# Design review: a nanobody against NapD

The target is the chaperone NapD from Halomonas.

Target sequence: MSDQLLHIISFIVHARPEALKQTAEWITQHSIGEVMGEDAAGKLVVVAEHTDEQQLLALMDHVREQPGVIDAAFVYHEVVDALTADEPHVQEGEQ

Starting nanobody, numbered sequentially rather than by an antibody scheme: EVQLVESGGGLVQAGGSLRLSCVASGITIGGSKMAWYRQPPGNERDWVATIGRRGTKYADSVKGRFTVSRDNAKNTLYLQMNSLEPEDTATYYCWDFINPIWGQGTLVTVSS

Here is the predicted structure of the unmutated complex.
């Protein structure tokens, strides 16, 4: 019995200003991605997770195909045990 | 074999409250991204709310009145609906973005 692994990626979406809102809405409403933030420069910070890594790659491709999207640039990839990912993270302190 | 089963709908007076449930079987929902949609009679399915590991998002029409939550021990997603209005009348569906299947939905009718 294999423990299920969860792949977590983050990437930056750069879109034309007039496409930013609808791109963020598509990601939120119709994809596995979560929009974590945006800035005035036309960038969205997107995080996504899936047990199948290929679905994450497909998400980035679909985002690049959205009207007005200039680029989707990978930031990081983390793999965790699905059980650990479902528990709240406990912060011991600040440094 | 993956199933999402919605329940908790019914007839309610305007201003009332309902809590919908979506029980998952064949998968563990955990903290994965899920959503509620609704289909008003004779209309297209509209997005209502999304819950993910890192937060929640709501359609403007329900913001402040509806709350999405989940209970991982029961493998269940909830939609708490307060201050219901006749325009909220619809069949409500839950959705799992990782295992995209539709259930039968649960009908909510809000009378004026």
């Amino acid at each position: 019995m294999s423990d299920q692994l969860l792949h977590i990626i983050s990437f930056i979406v750069h879109a034309r200003p007039e496409a930013l809102k609808q791109t963020a809405e598509w990601i939120t409403q119709h994809s596995i991605g979560e929009v974590m933030g945006e800035d005035a420069a036309g960038k969205l910070v997107v995080v996504a997770e899936h047990t199948d890594e290929q679905q994450l790659l497909a998400l980035m491709d679909h985002v690049r195909e959205q009207p007005g999207v200039i680029d989707a640039a990978f930031v990081y990839h983390e793999v965790v045990d699905a059980l650990t990912a479902d528990e709240p993270h406990v912060q011991e302190g600040e440094q | 074999e993956v199933q999402l089963v919605e329940s908790g709908g019914g007839l309610v007076q305007a201003g009332g409250s309902l809590r919908l449930s979506c029980v998952a079987s064949g998968i563990t929902i955990g903290g994965s991204k899920m959503a509620w949609y609704r289909q008003p009679p004779g209309n297209e399915r509209d997005w209502v709310a999304t819950i993910g590991r890192r937060g929640t998002k709501y359609a403007d029409s329900v913001k402040g009145r509806f709350t999405v939550s989940r209970d991982n021990a029961k493998n269940t997603l909830y939609l708490q609906m307060n201050s219901l209005e006749p325009e909220d009348t619809a069949t409500y569906y839950c959705w799992d973005f990782i295992n995209p299947i539709w259930g039968q939905g649960t009908l909510v009718t809000v009378s004026s």

Every structure and effect described here comes from computational prediction, not measurement.

## Lys33, CDR2 and the target's acidic strands

The first candidate changes binder Lys33 to Ser in CDR1 and Ile98 to Ser in CDR3. The lysine hydrogen-bonds to the target backbone at Ile27, Thr28, Ser31 and Gly33, while the isoleucine rests against target His50. The pair is predicted to diminish binding sharply. No reliable pose emerges, perhaps because serine is too short for either job.

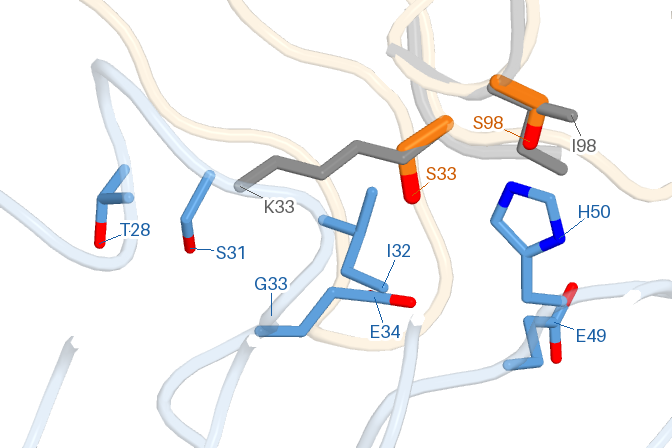
Lys33 to Ser and Ile98 to Ser overlaid on the earlier pose near target Ser31 and His50, with old side chains gray, new ones orange and target residues blue. These views use one predicted model apiece and draw its polar contacts as dashes; a bond that most other predictions lack is treated as absent in the text.

Next comes Arg53 to Ile in CDR2, replacing a side chain that forms salt bridges with target Glu49 and Asp86. The predicted effect is strongly negative. The binder's placement becomes uncertain, plausibly because a hydrocarbon cannot pair with those acids.

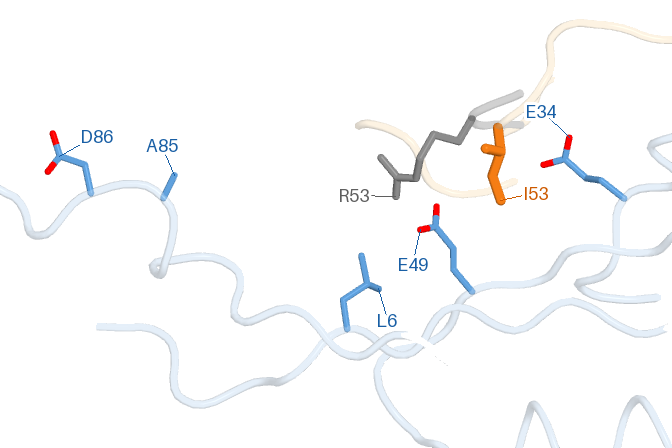
Arg53 to Ile beside target Glu49, Ala85 and Asp86.

Binder Lys33 to Met, at the backbone-binding position, comes with Phe97 to Ile, replacing a CDR3 ring that lies along target Gln29 through Ile32. Together they are predicted to diminish binding greatly, leaving no dependable pose. Methionine lacks lysine's hydrogen-bond donors and isoleucine lacks the flat ring; either loss could matter.

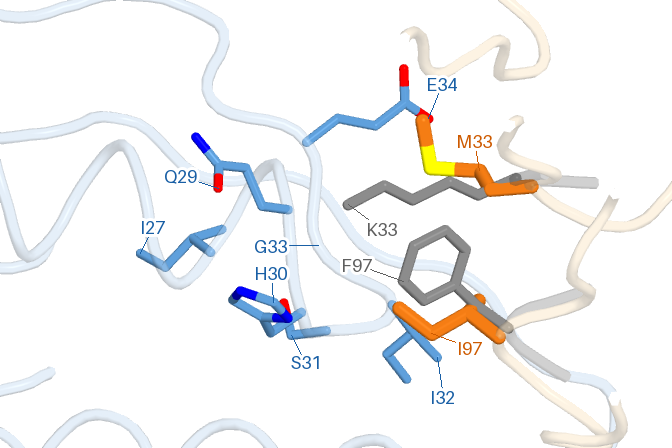
Lys33 to Met and Phe97 to Ile overlaid on the earlier pose near target Gln29 through Glu34.

Another candidate takes binder Lys33 to Arg and Gly52 to Ser, where the glycine only grazes target Glu34. Predicted binding is essentially unchanged, so the starting design remains the current lead. Arg33 keeps most of lysine's backbone bonds and forms a salt bridge with Glu34, to which Ser52 hydrogen-bonds. Contacts lost at binder Arg53, Arg54 and Lys57 may offset these gains.

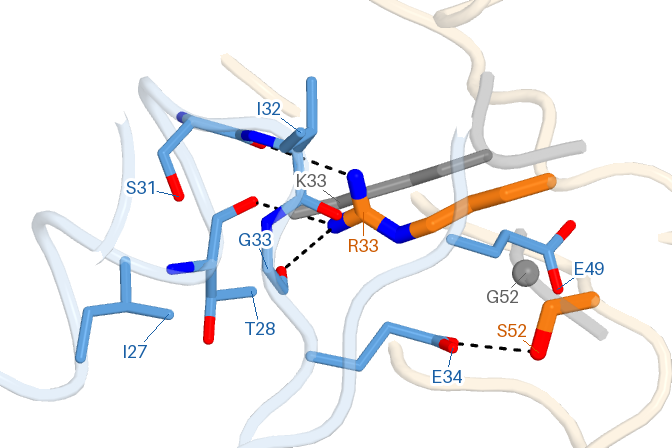
Lys33 to Arg and Gly52 to Ser near target Thr28, Glu34 and Glu49.

Gly55 to Thr alters another CDR2 glycine that brushes target Glu34. The predicted effect is positive, and this candidate becomes the current lead. Thr55 makes backbone and side-chain hydrogen bonds with Glu34 and leans on target Met36. Having both a hydroxyl and a methyl group probably suits this partly polar, partly greasy strand.

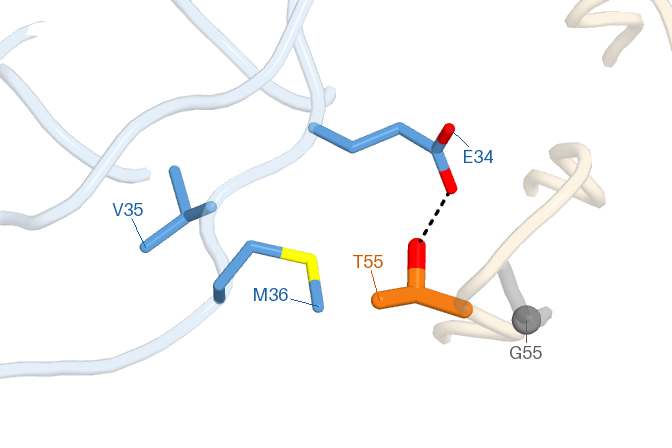
Gly55 to Thr beside target Glu34, Val35 and Met36.

## Around the target's helix end and Glu49

Binder Thr50 to Tyr and Phe97 to Met replace a residue in marginal contact with target Thr28 and the ring covering the end of that helix. The predicted effect is severely negative. Without a credible pose, crowding by tyrosine and loss of the ring both remain possible causes.

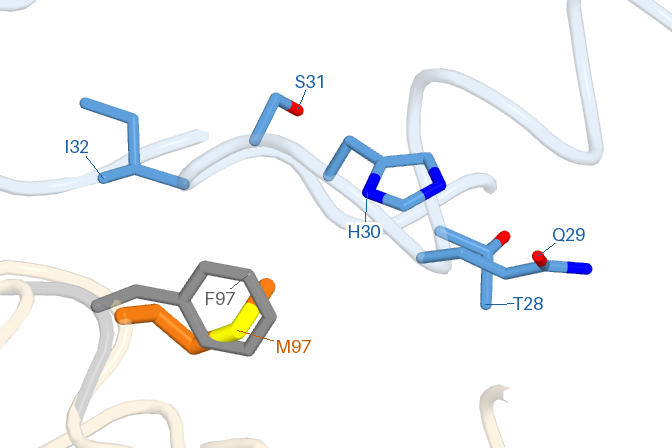
Phe97 to Met overlaid on the earlier pose near target Thr28 through Ile32.

In CDR2, Arg53 to His accompanies Lys57 to Phe. The arginine pairs with target Glu49, and the lysine touches target Thr28. These replacements are predicted to diminish binding heavily. The complex is poorly defined; removing two positive charges near an acidic surface is a plausible cause.

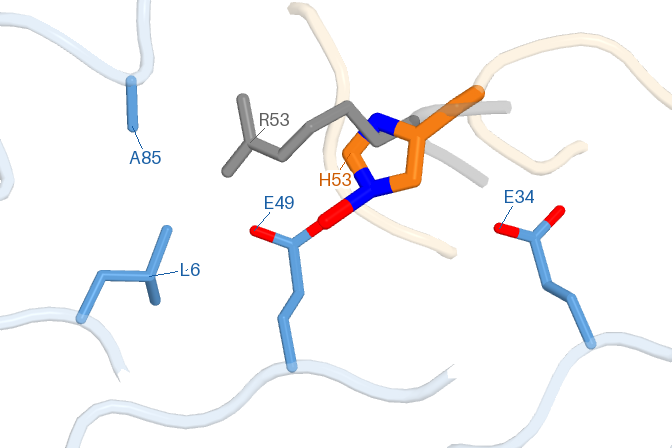
Arg53 to His near target Glu34, Glu49 and Ala85.

Phe97 to Tyr and Ile98 to Tyr alter the CDR3 residues lying against the target's helix end and His50, respectively. The pair is predicted to boost binding and joins Thr55 in the current lead. Tyr97 hydrogen-bonds to the backbone of target Thr28 and Gln29, while Tyr98 contacts target Ile32 and His50 and bonds to the Glu49 backbone. Tyrosine seems to add polar anchoring while preserving packing, though neither replacement can be credited alone.

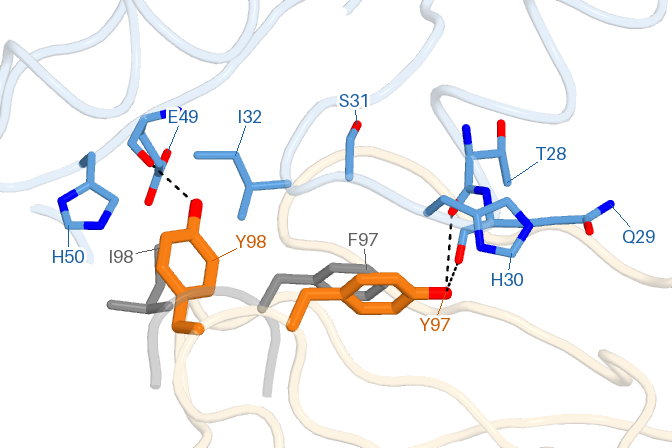
Phe97 to Tyr and Ile98 to Tyr near target Gln29, Ile32, Glu49 and His50.

Binder Tyr97 to Phe and Tyr98 to Phe then exchange both backbone-bonding side chains for plain rings. The predicted effect is large and negative. Both rings still touch the target, but their hydrogen bonds disappear, suggesting that at least one hydroxyl is important.

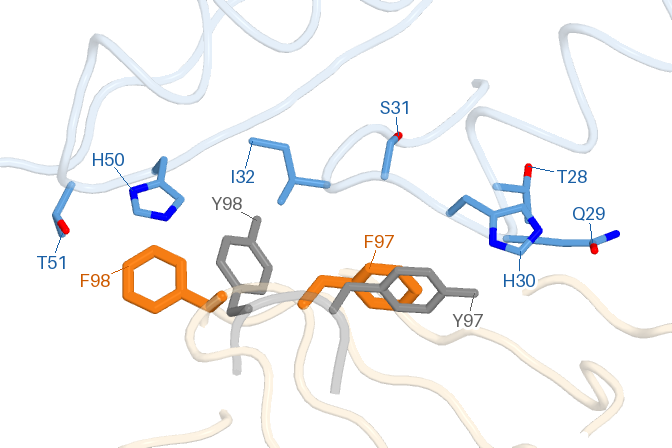
Tyr97 to Phe and Tyr98 to Phe near target Gln29, His50 and Thr51.

Lys33 to Ile and Tyr97 to Thr change two binder residues that bond to the target backbone around Thr28. This candidate is predicted to diminish binding steeply and has no settled pose. Short, branched side chains probably cannot reach the same backbone groups.

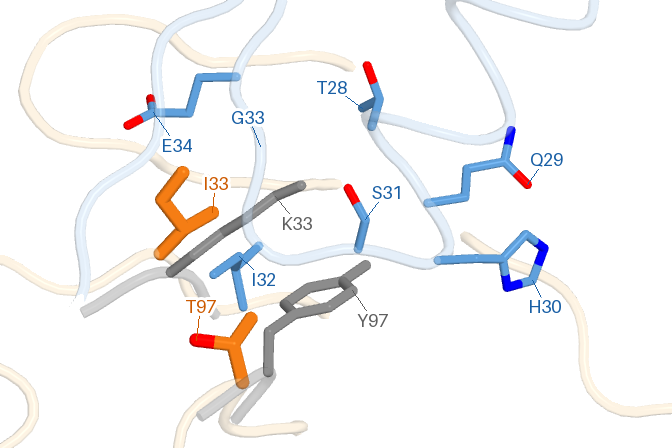
Lys33 to Ile and Tyr97 to Thr overlaid on the earlier pose near target Thr28 through Glu34.

Binder Gly52 to Glu, at the edge of target Glu34, is paired with Tyr97 to His, at the contact with target Thr28 through Ser31. A strongly negative effect is predicted, with no trustworthy placement. Repulsion between the glutamates or histidine's shorter reach could be responsible.

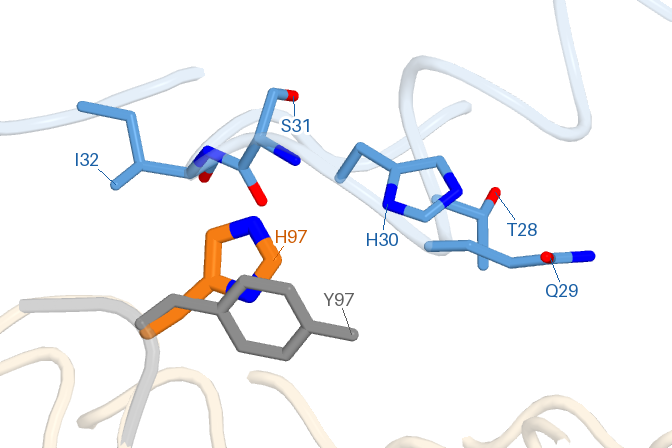
Tyr97 to His overlaid on the earlier pose near target Thr28 through Ile32.

## CDR1, CDR2 and the surface from Glu34 to Thr51

Ile29 to Phe changes a CDR1 residue with no consistent target contact. The predicted effect is neutral, and the replacement is not kept. Phe29 reaches target Leu6, His50 and Thr51, but binder Trp47 loses touch with target Thr28, which may cancel the benefit.

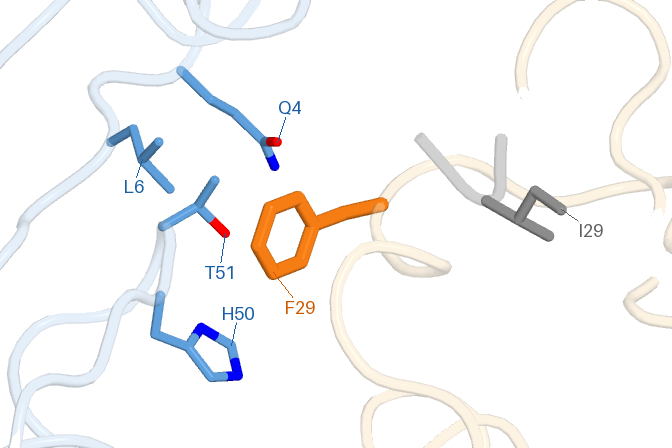
Ile29 to Phe near target Leu6, His50 and Thr51, with the old binder overlaid on the new pose.

Nearby, binder Gly31 to Trp replaces a residue that skims target Glu49 and Asp86. This is predicted to diminish binding. The new contact with target Leu6 does not explain the decline, though the loop may need glycine's small size or flexibility.

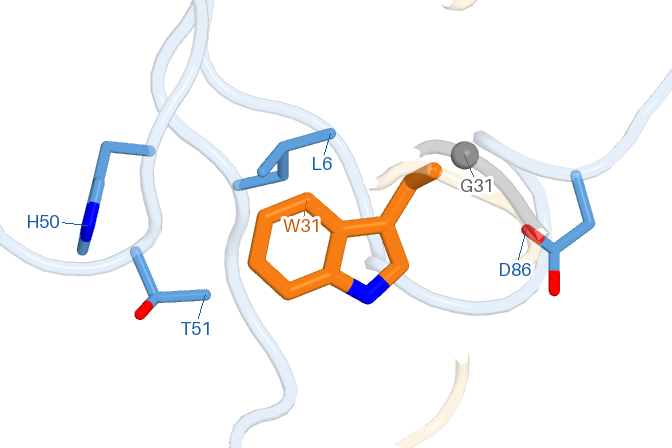
Gly31 to Trp near target Leu6, Thr51 and Asp86.

Binder Arg53 to Gly comes with Tyr98 to Asn. The arginine pairs with target Glu49 and Asp86, and the tyrosine engages target Ile32, Glu49 and His50. The predicted effect is deeply negative. Gly53 keeps only a backbone bond to target Glu34, Asn98 touches only His50, and binder Arg54 loses its salt bridge with Glu34. Lost charge pairing and lost tyrosine contacts may both contribute.

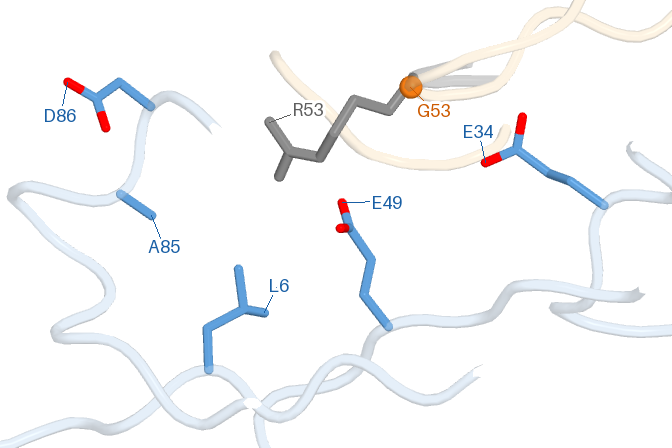
Arg53 to Gly near target Glu34, Glu49 and Asp86.

Gly52 to Lys revisits the binder glycine in faint contact with target Glu34. It is predicted to diminish binding greatly. Lys52 gains a salt bridge with target Glu49, yet binder Arg53 and Arg54 lose their backbone bonds to Glu34. A long side chain here probably displaces CDR2, even when its charge is complementary.

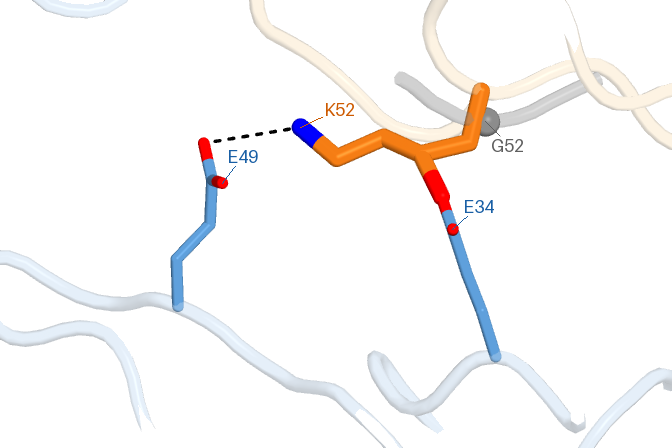
Gly52 to Lys beside target Glu34 and Glu49.

Ile29 to Phe returns alongside Ser32 to Tyr, at CDR1 positions that both lack stable target contacts. The combination is predicted to boost binding and becomes the current lead. Phe29 nestles against target Leu6, Thr51 and Ala82. The backbones of binder Phe29 and Gly30 bond to Thr51, and that of Tyr32 bonds to target Glu49. Since Phe29 alone is neutral, Tyr32 appears to matter, by itself or with Phe29, perhaps by reshaping the loop.

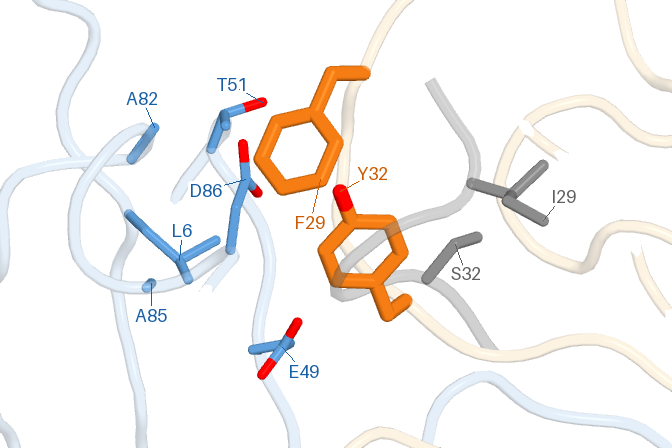
Ile29 to Phe and Ser32 to Tyr near target Leu6, Glu49, Thr51 and Ala82, with the old binder overlaid on the new pose.

## The interface as a whole

The best design carries Ile29 to Phe, Ser32 to Tyr, Gly55 to Thr, Phe97 to Tyr and Ile98 to Tyr. Its interface is modelled confidently, and its predicted binding is far better than the starting design's.

Final sequence: EVQLVESGGGLVQAGGSLRLSCVASGITFGGYKMAWYRQPPGNERDWVATIGRRTTKYADSVKGRFTVSRDNAKNTLYLQMNSLEPEDTATYYCWDYYNPIWGQGTLVTVSS

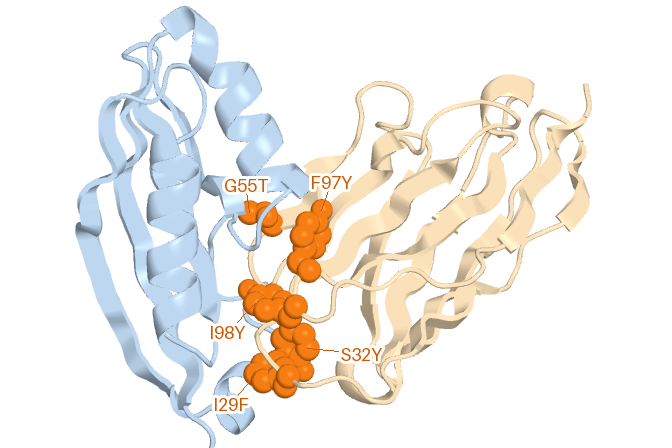
The final complex, with the target pale blue, the binder pale orange and side chains that differ from the start as orange spheres.

The predictions favor a binder that hydrogen-bonds to NapD's exposed backbone and complements its acids. At the target's helix end, that means a long, positive donor at binder position 33 and tyrosine at 97, paired with a tyrosine at 98 that reaches target Glu49. Around target Glu34 and Glu49, they favor binder Arg53, the unvaried Arg54 and a small polar residue, threonine, at 55. In CDR1, the aromatic pair Phe29 and Tyr32 is favored, extending the interface toward target Leu6 and Thr51.

The predictions argue against long side chains at binder position 52, tryptophan at 31, losing the charge at 53 and removing both CDR3 hydroxyls. Uncharged residues at 33 and nonaromatic ones at 97 also fare poorly, though they appear only alongside other replacements. An added contact or salt bridge brings no predicted gain in the candidates where it costs CDR2 a backbone bond to target Glu34.